# Refining an antibody against a plasmid maintenance killer protein

Our target was the plasmid maintenance system killer protein from Arcicella: MIVEFISEELLNLYVGNQKGKPKFQESVLRQYRKVIDLMLSVESIADLRQFKSLNLHALERELVGKFAVRVNMKYRIVFSLIEDEIQIEGILVEDLTDYH

The starting antibody Fv, with heavy (HC) and light (LC) chains each numbered sequentially: VH: DVQLQESGPSLVKPSQTLSLTCSVTGDSISNNLWSWIRKFPGNRLEYMGYVFLRGIIQYNPSLKSRISITRDTSKNQYYLDLNSVTTEDTATYYCANLSLGYWGQGTLVTVSA VL: DIVLTQSPATLSVTPGNSVSLSCRASQSISDMLHWYQQKSHESPRLLIKYADERLSGIPSRFRGRGRGTRFRLSINSVETEDFGMYFCQQSNRLPYTFGGGTKLEIK

This is the structural model for those sequences.
């Protein structure tokens, strides 16, 4: 799928070009990068739903229209859906954040 | 399946610009990280840099003053330009998608007078 | 830059025997280390991502393990098609770096 990042910070976390003091433990970064690799490798959101460990789900309230996938017990990737002009499904990564 | 193919001259004279093309089939270059890597005689591999979405680039600092990586999304191609080459730039050059593990077959470029 | 040191430089083995290849990082890279095989006149072939995750189509005789600074690639019951060069590569920090390689050759 297409994977875009809402900020350069999120892209830099993926490629290993993060600046300043570390924000995330190594285990969180590892899983973040693995989930992005998986998003890149699958053809659709339906394919992504087949990975039960991700706990892919729609968000509610102020985040209605967005989705989350699990990184670990505390962290999730928040994203929205995009589609290009040829109707290829895509993901806009919006945040790597804890649950609260 | 995704396939990558390097093309360009096999011989370049010192002080000239080395220019290579990577042609990609089976995926769009606009949606991923597309890299150049080179392998020197003696099997040493060097990561040269990448191009990503909207032309975002990062270069190996060792090459930063000499390297340019560009793309043409309409042709599904990305490019390497390495300026002011010397015989030490003789290597096999690969284009690659490291996220998905796809590599081209490599092209040997010899820098010689 | 993160230096990856592979050892030994050359491994001579009789087909059917098992081998273990070493890769050591100059600083912690978590498990963000990947293993490649490169045979003569071929492109590198990704075997294992993230220290221990074998790619689809890679034979189960290839096993990776490690975390932090010490990593190993094991090949149980080496087959004649396994001879060639093996490289480790880290993706923890740019620029990505590669080990110097281990040549696996017939004894």

Every structure and outcome here came from a model's prediction, not from an experiment.

## Aspartate at HC 53, arginine at LC 50

We began with aspartate in place of HC Leu53 and arginine in place of LC Tyr50, and the mutant came out far behind the starting design in the prediction. The leucine had rested against target Glu4, while the tyrosine had lain along target Lys34 and hydrogen-bonded to Asp37. Like charges may have repelled at either site, but the model could not place this mutant reliably.

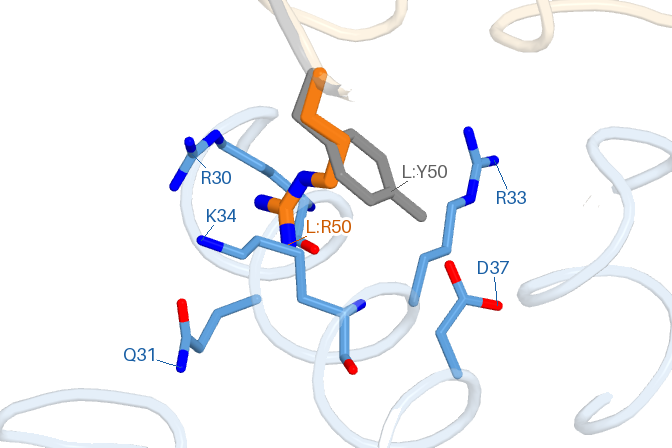
Arginine in place of LC Tyr50, overlaid on the earlier pose, with the old side chain gray, the new one orange, and target residues including Lys34 and Asp37 blue. Here and below, any dashes link polar atoms that lie close in one sampled model; a bond that most other predictions lack is treated as absent in the text.

## Tyrosines at HC 58 and LC 94

Tyrosine in place of both HC Gln58 and LC Leu94 was predicted to weaken binding greatly. The glutamine had only grazed target Asn17, but the leucine had nestled against Val15 and Asn17, its backbone bonded to Gly16. No dependable pose emerged, so crowding of that target loop remained a guess.

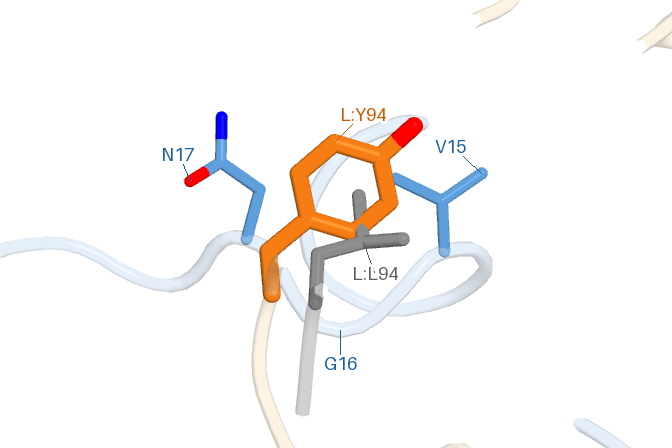
Tyrosine in place of LC Leu94, with target Val15, Gly16 and Asn17.

## Arginine at HC 30, phenylalanine at HC 100

With arginine in place of HC Ser30 and phenylalanine in place of HC Leu100, the mutant came out ahead in the prediction and became the best design so far. The serine had made no lasting contact; the arginine brushed target Ile2, Asp84, Glu85 and Ile86. In CDR-H3, the phenylalanine kept leucine's contacts with target Leu40 and Ser41 and also reached Asp37. Complementary charge or broader packing could have helped, but we could not separate them.

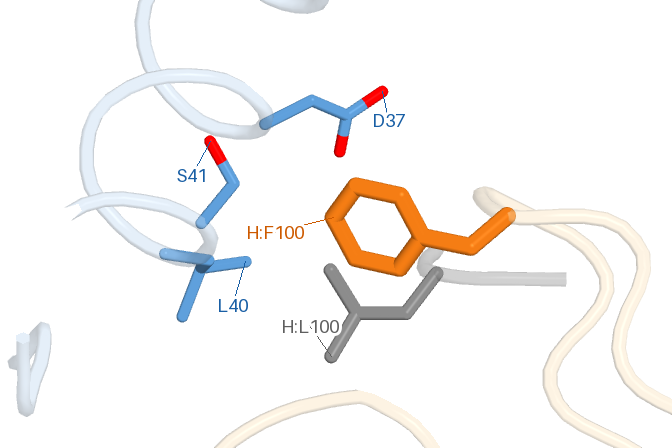
Phenylalanine in place of HC Leu100, with target Asp37, Leu40 and Ser41.

## Serine at LC 52

Serine in place of LC Asp52 left predicted binding about the same, and we kept the aspartate. It had only skimmed target Arg30, so losing that touch apparently cost little.

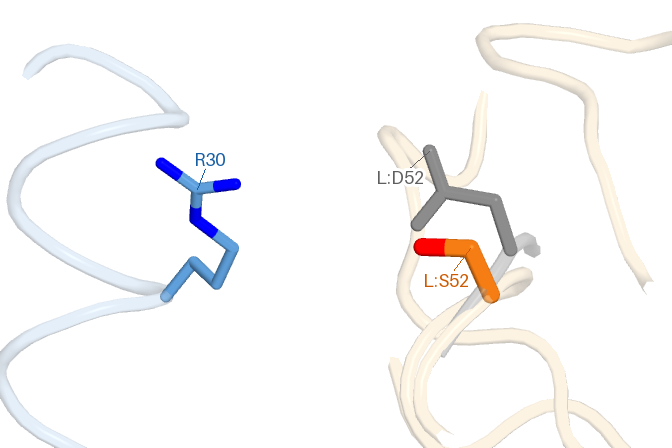
Serine in place of LC Asp52, with target Arg30.

## Aspartate at HC 31

Next came aspartate in place of HC Asn31, which fell behind in the prediction. This CDR-H1 asparagine had hydrogen-bonded to the target backbone at Met1 and Val3. Aspartate retained the packing against Ile2 but lost those bonds, probably because a carboxylate cannot donate them as an amide can.

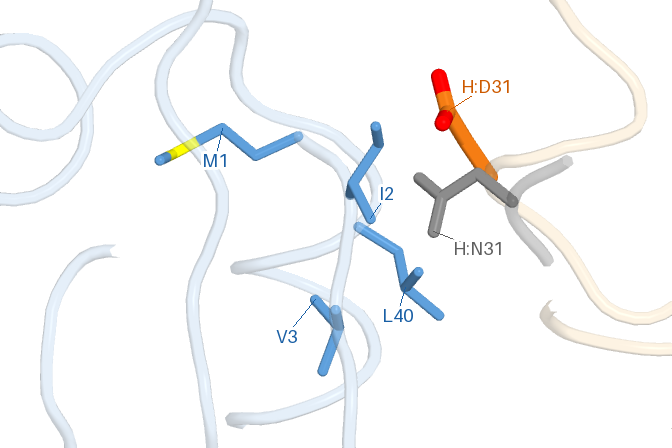
Aspartate in place of HC Asn31, with target Met1, Ile2 and Val3.

## Serine at LC 93

Predicted binding hardly moved with serine in place of LC Arg93, so the arginine stayed. It had leaned on target Gln18 and bonded to its backbone, whereas serine merely grazed Gly16. That hold on the loop seemed dispensable.

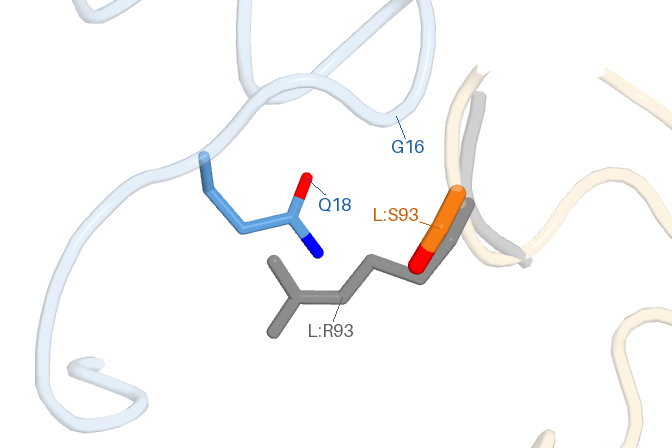
Serine in place of LC Arg93, with target Gly16 and Gln18.

## Aspartate at HC 32, glycine at LC 30

Aspartate in place of HC Asn32, together with glycine in place of LC Ser30, came out far behind in the prediction. Like the asparagine, the aspartate sat at the fringe of target Leu40, but HC Phe100 lost its contact there. Glycine bonded to target Glu26 through its backbone, without serine's packing. Either a charge beside hydrophobic surface or a looser CDR-L1 might have been responsible.

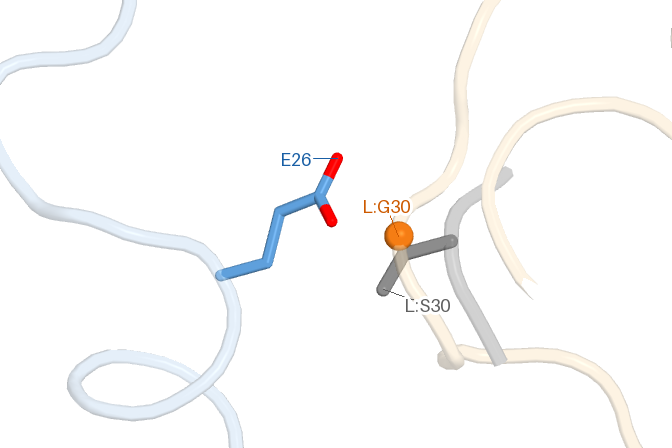
Glycine in place of LC Ser30, with target Glu26.

## Glutamine at LC 91

Glutamine in place of LC Ser91 finished roughly level in the prediction and was not retained. The serine's backbone hydrogen bond to target Arg33 gave way to a glancing contact, suggesting that the bond was not essential.

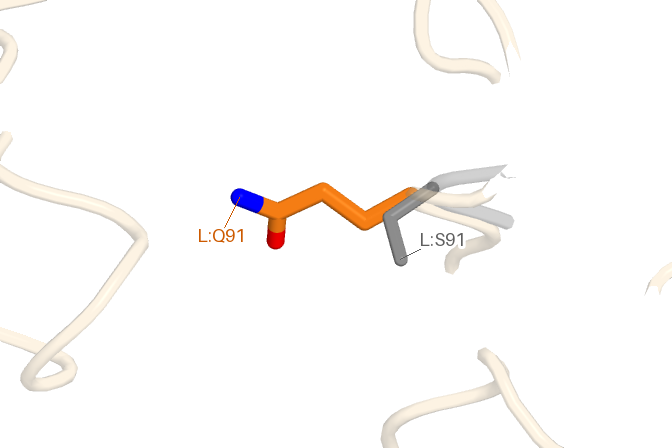
Glutamine in place of LC Ser91, with no target residue near enough to draw.

## Asparagine at HC 53

Asparagine in place of HC Leu53 was predicted to strengthen binding, giving us a new best design so far. This CDR-H2 leucine had pressed against target Glu4 and Phe5; asparagine only brushed Ile2, Val3 and Glu4. Nearby, HC Arg30 settled against target Ile2, and HC Asn31 traded its bond to the Met1 backbone for one to Ile2. Perhaps a neutral polar group suited this strand, though the contacts offered no clear explanation.

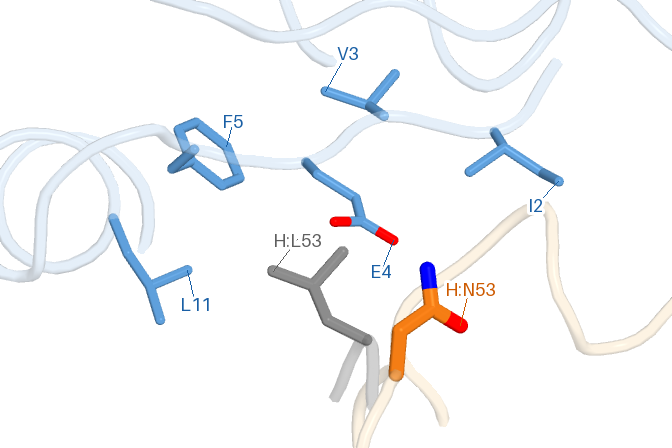
Asparagine in place of HC Leu53, with target Ile2, Val3, Glu4 and Phe5.

## Histidine at HC 33, asparagine at LC 50

Histidine in place of HC Leu33 and asparagine in place of LC Tyr50 put the mutant far behind in the prediction. The pose shifted, and histidine met target Leu11 where leucine had met Tyr14. The tyrosine had covered target Arg30 and Lys34, but asparagine found no stable partner. Both replacements exchanged packing surface for polarity, and either could have hurt.

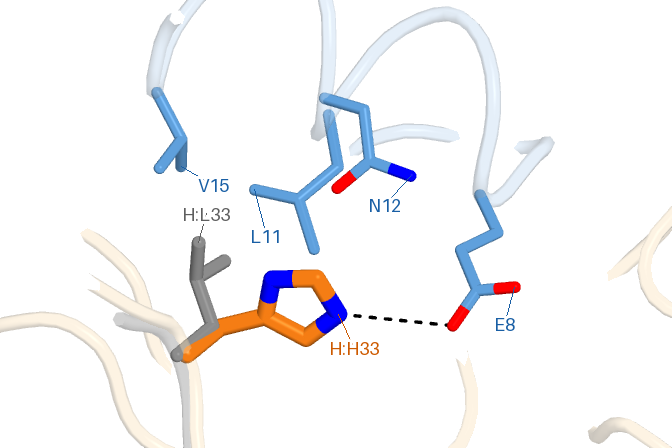
Histidine in place of HC Leu33, with the old binder overlaid on the new pose, near target Leu11 and Val15.

## Serine at HC 56

Serine in place of HC Ile56 made little difference to predicted binding, and isoleucine remained. Packing against target Leu11 dwindled to a light touch, so this contact was probably peripheral.

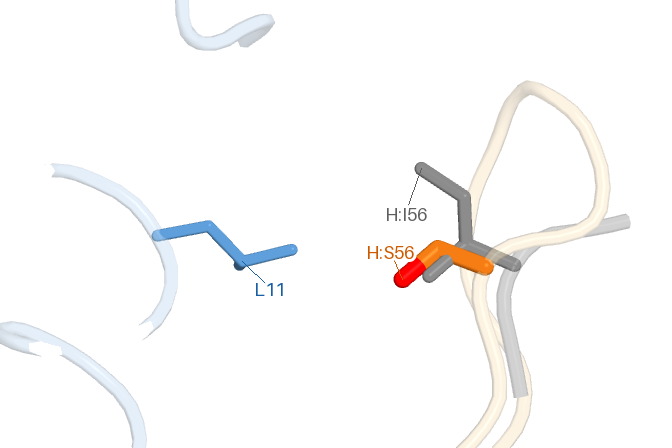
Serine in place of HC Ile56, with target Leu11.

## Tryptophan at LC 50

With tryptophan in place of LC Tyr50, the prediction was essentially a tie, and we stayed with tyrosine. Both rings lay against target Arg30 and Lys34. Aromatic faces suit such long, positively charged side chains, and either ring appeared to serve.

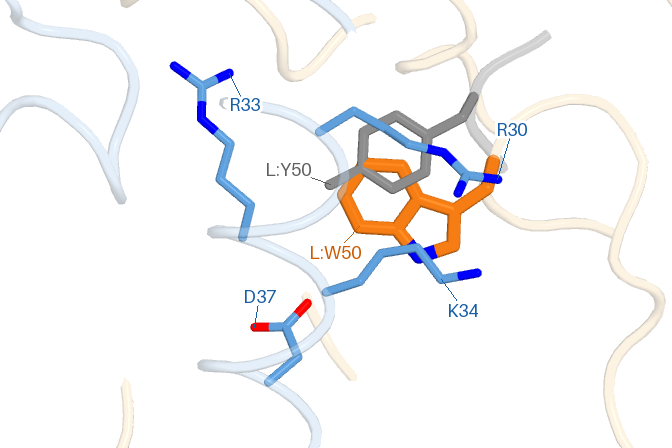
Tryptophan in place of LC Tyr50, with target Arg30 and Lys34.

## Alanine at LC 52, aspartate at LC 96

Alanine in place of LC Asp52, paired with aspartate in place of LC Tyr96, was predicted to weaken binding sharply. By now LC Asp52 formed a salt bridge with target Arg30, while the tyrosine covered target Val15 and bonded to its backbone. Neither replacement held a contact. The earlier tolerance of serine at LC 52 pointed toward the lost tyrosine, but that test predated the salt bridge.

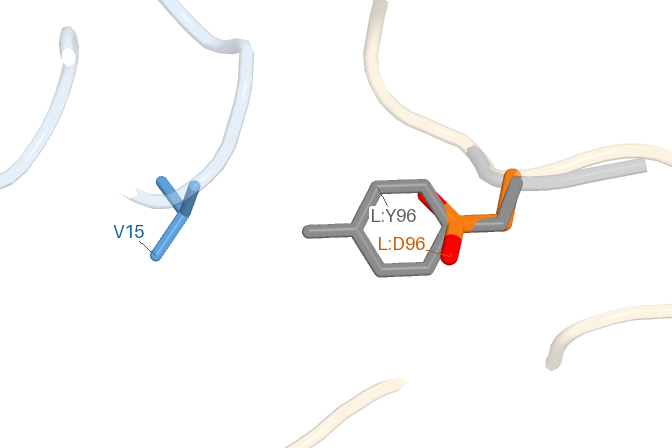
Aspartate in place of LC Tyr96, with target Val15.

## Valine at HC 31

Valine in place of HC Asn31 came out behind in the prediction. It contacted target Met1 and Ile2 but lacked asparagine's hydrogen bond to the Ile2 backbone. As with aspartate, packing apparently could not make up for a missing donor.

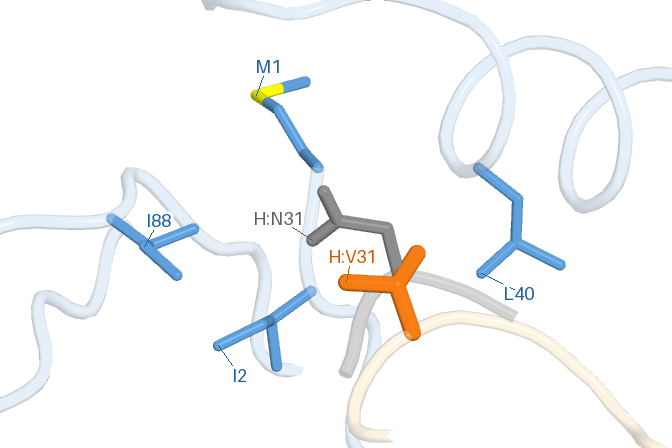
Valine in place of HC Asn31, with target Met1 and Ile2.

## Tryptophan at HC 30

Predicted binding weakened with tryptophan in place of HC Arg30. Both side chains rested on target Ile2, so that contact did not explain the difference. Arginine's charge may have suited nearby target Asp84 and Glu85, although no salt bridge appeared.

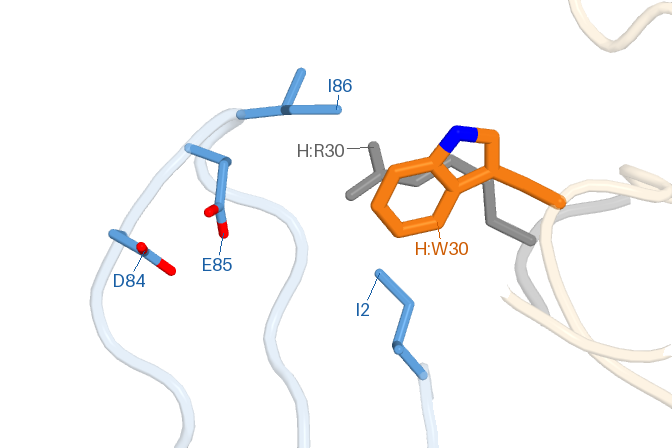
Tryptophan in place of HC Arg30, with target Ile2, Asp84, Glu85 and Ile86.

## Glutamate at LC 50

Glutamate in place of LC Tyr50 landed far behind in the prediction. You might expect an acid to suit target Arg30 and Lys34, yet it made no lasting contact, and the antibody adopted a different pose. The ring's flat surface seemed to matter more than opposite charge.

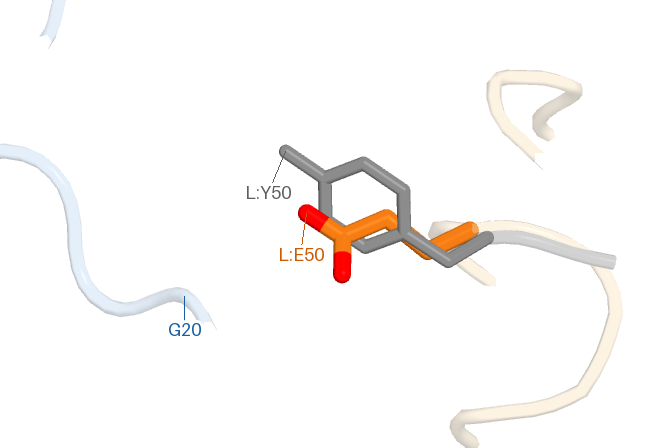
Glutamate in place of LC Tyr50, with the old binder overlaid on the new pose, near target Gly20.

## The resulting design and the target's preferences

The best design overall carried arginine in place of HC Ser30, asparagine in place of HC Leu53 and phenylalanine in place of HC Leu100. It came out far ahead of the start in the prediction, with a confidently modelled interface.

Its sequence was: VH: DVQLQESGPSLVKPSQTLSLTCSVTGDSIRNNLWSWIRKFPGNRLEYMGYVFNRGIIQYNPSLKSRISITRDTSKNQYYLDLNSVTTEDTATYYCANLSFGYWGQGTLVTVSA VL: DIVLTQSPATLSVTPGNSVSLSCRASQSISDMLHWYQQKSHESPRLLIKYADERLSGIPSRFRGRGRGTRFRLSINSVETEDFGMYFCQQSNRLPYTFGGGTKLEIK

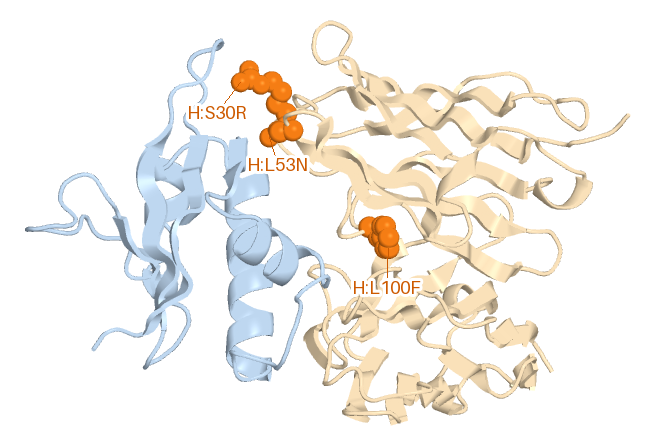
The final complex, with the target pale blue, the binder pale orange and the changed side chains as orange spheres.

So what did this target want? At its N-terminus, the predictions favored a backbone hydrogen-bond donor, asparagine, at HC 31, flanked by arginine at HC 30 and asparagine at HC 53. Phenylalanine at HC 100 was never tested alone and held no steady contact in the final model.

Around target Leu11, Tyr14 and Val15, they favored keeping the hydrophobic cover of HC Leu33, HC Phe52, LC Leu94 and LC Tyr96, although the evidence came from contacts and paired replacements. Against target Arg30 and Lys34, they favored an aromatic ring at LC 50, with LC Asp31, Asp52 and Glu53 supplying salt bridges around it.

HC 56, LC 91 and LC 93 tolerated the changes tried. The clearest things to avoid, by these predictions, were losing the amide at HC 31, putting tryptophan at HC 30, and trading the ring at LC 50 for an acid.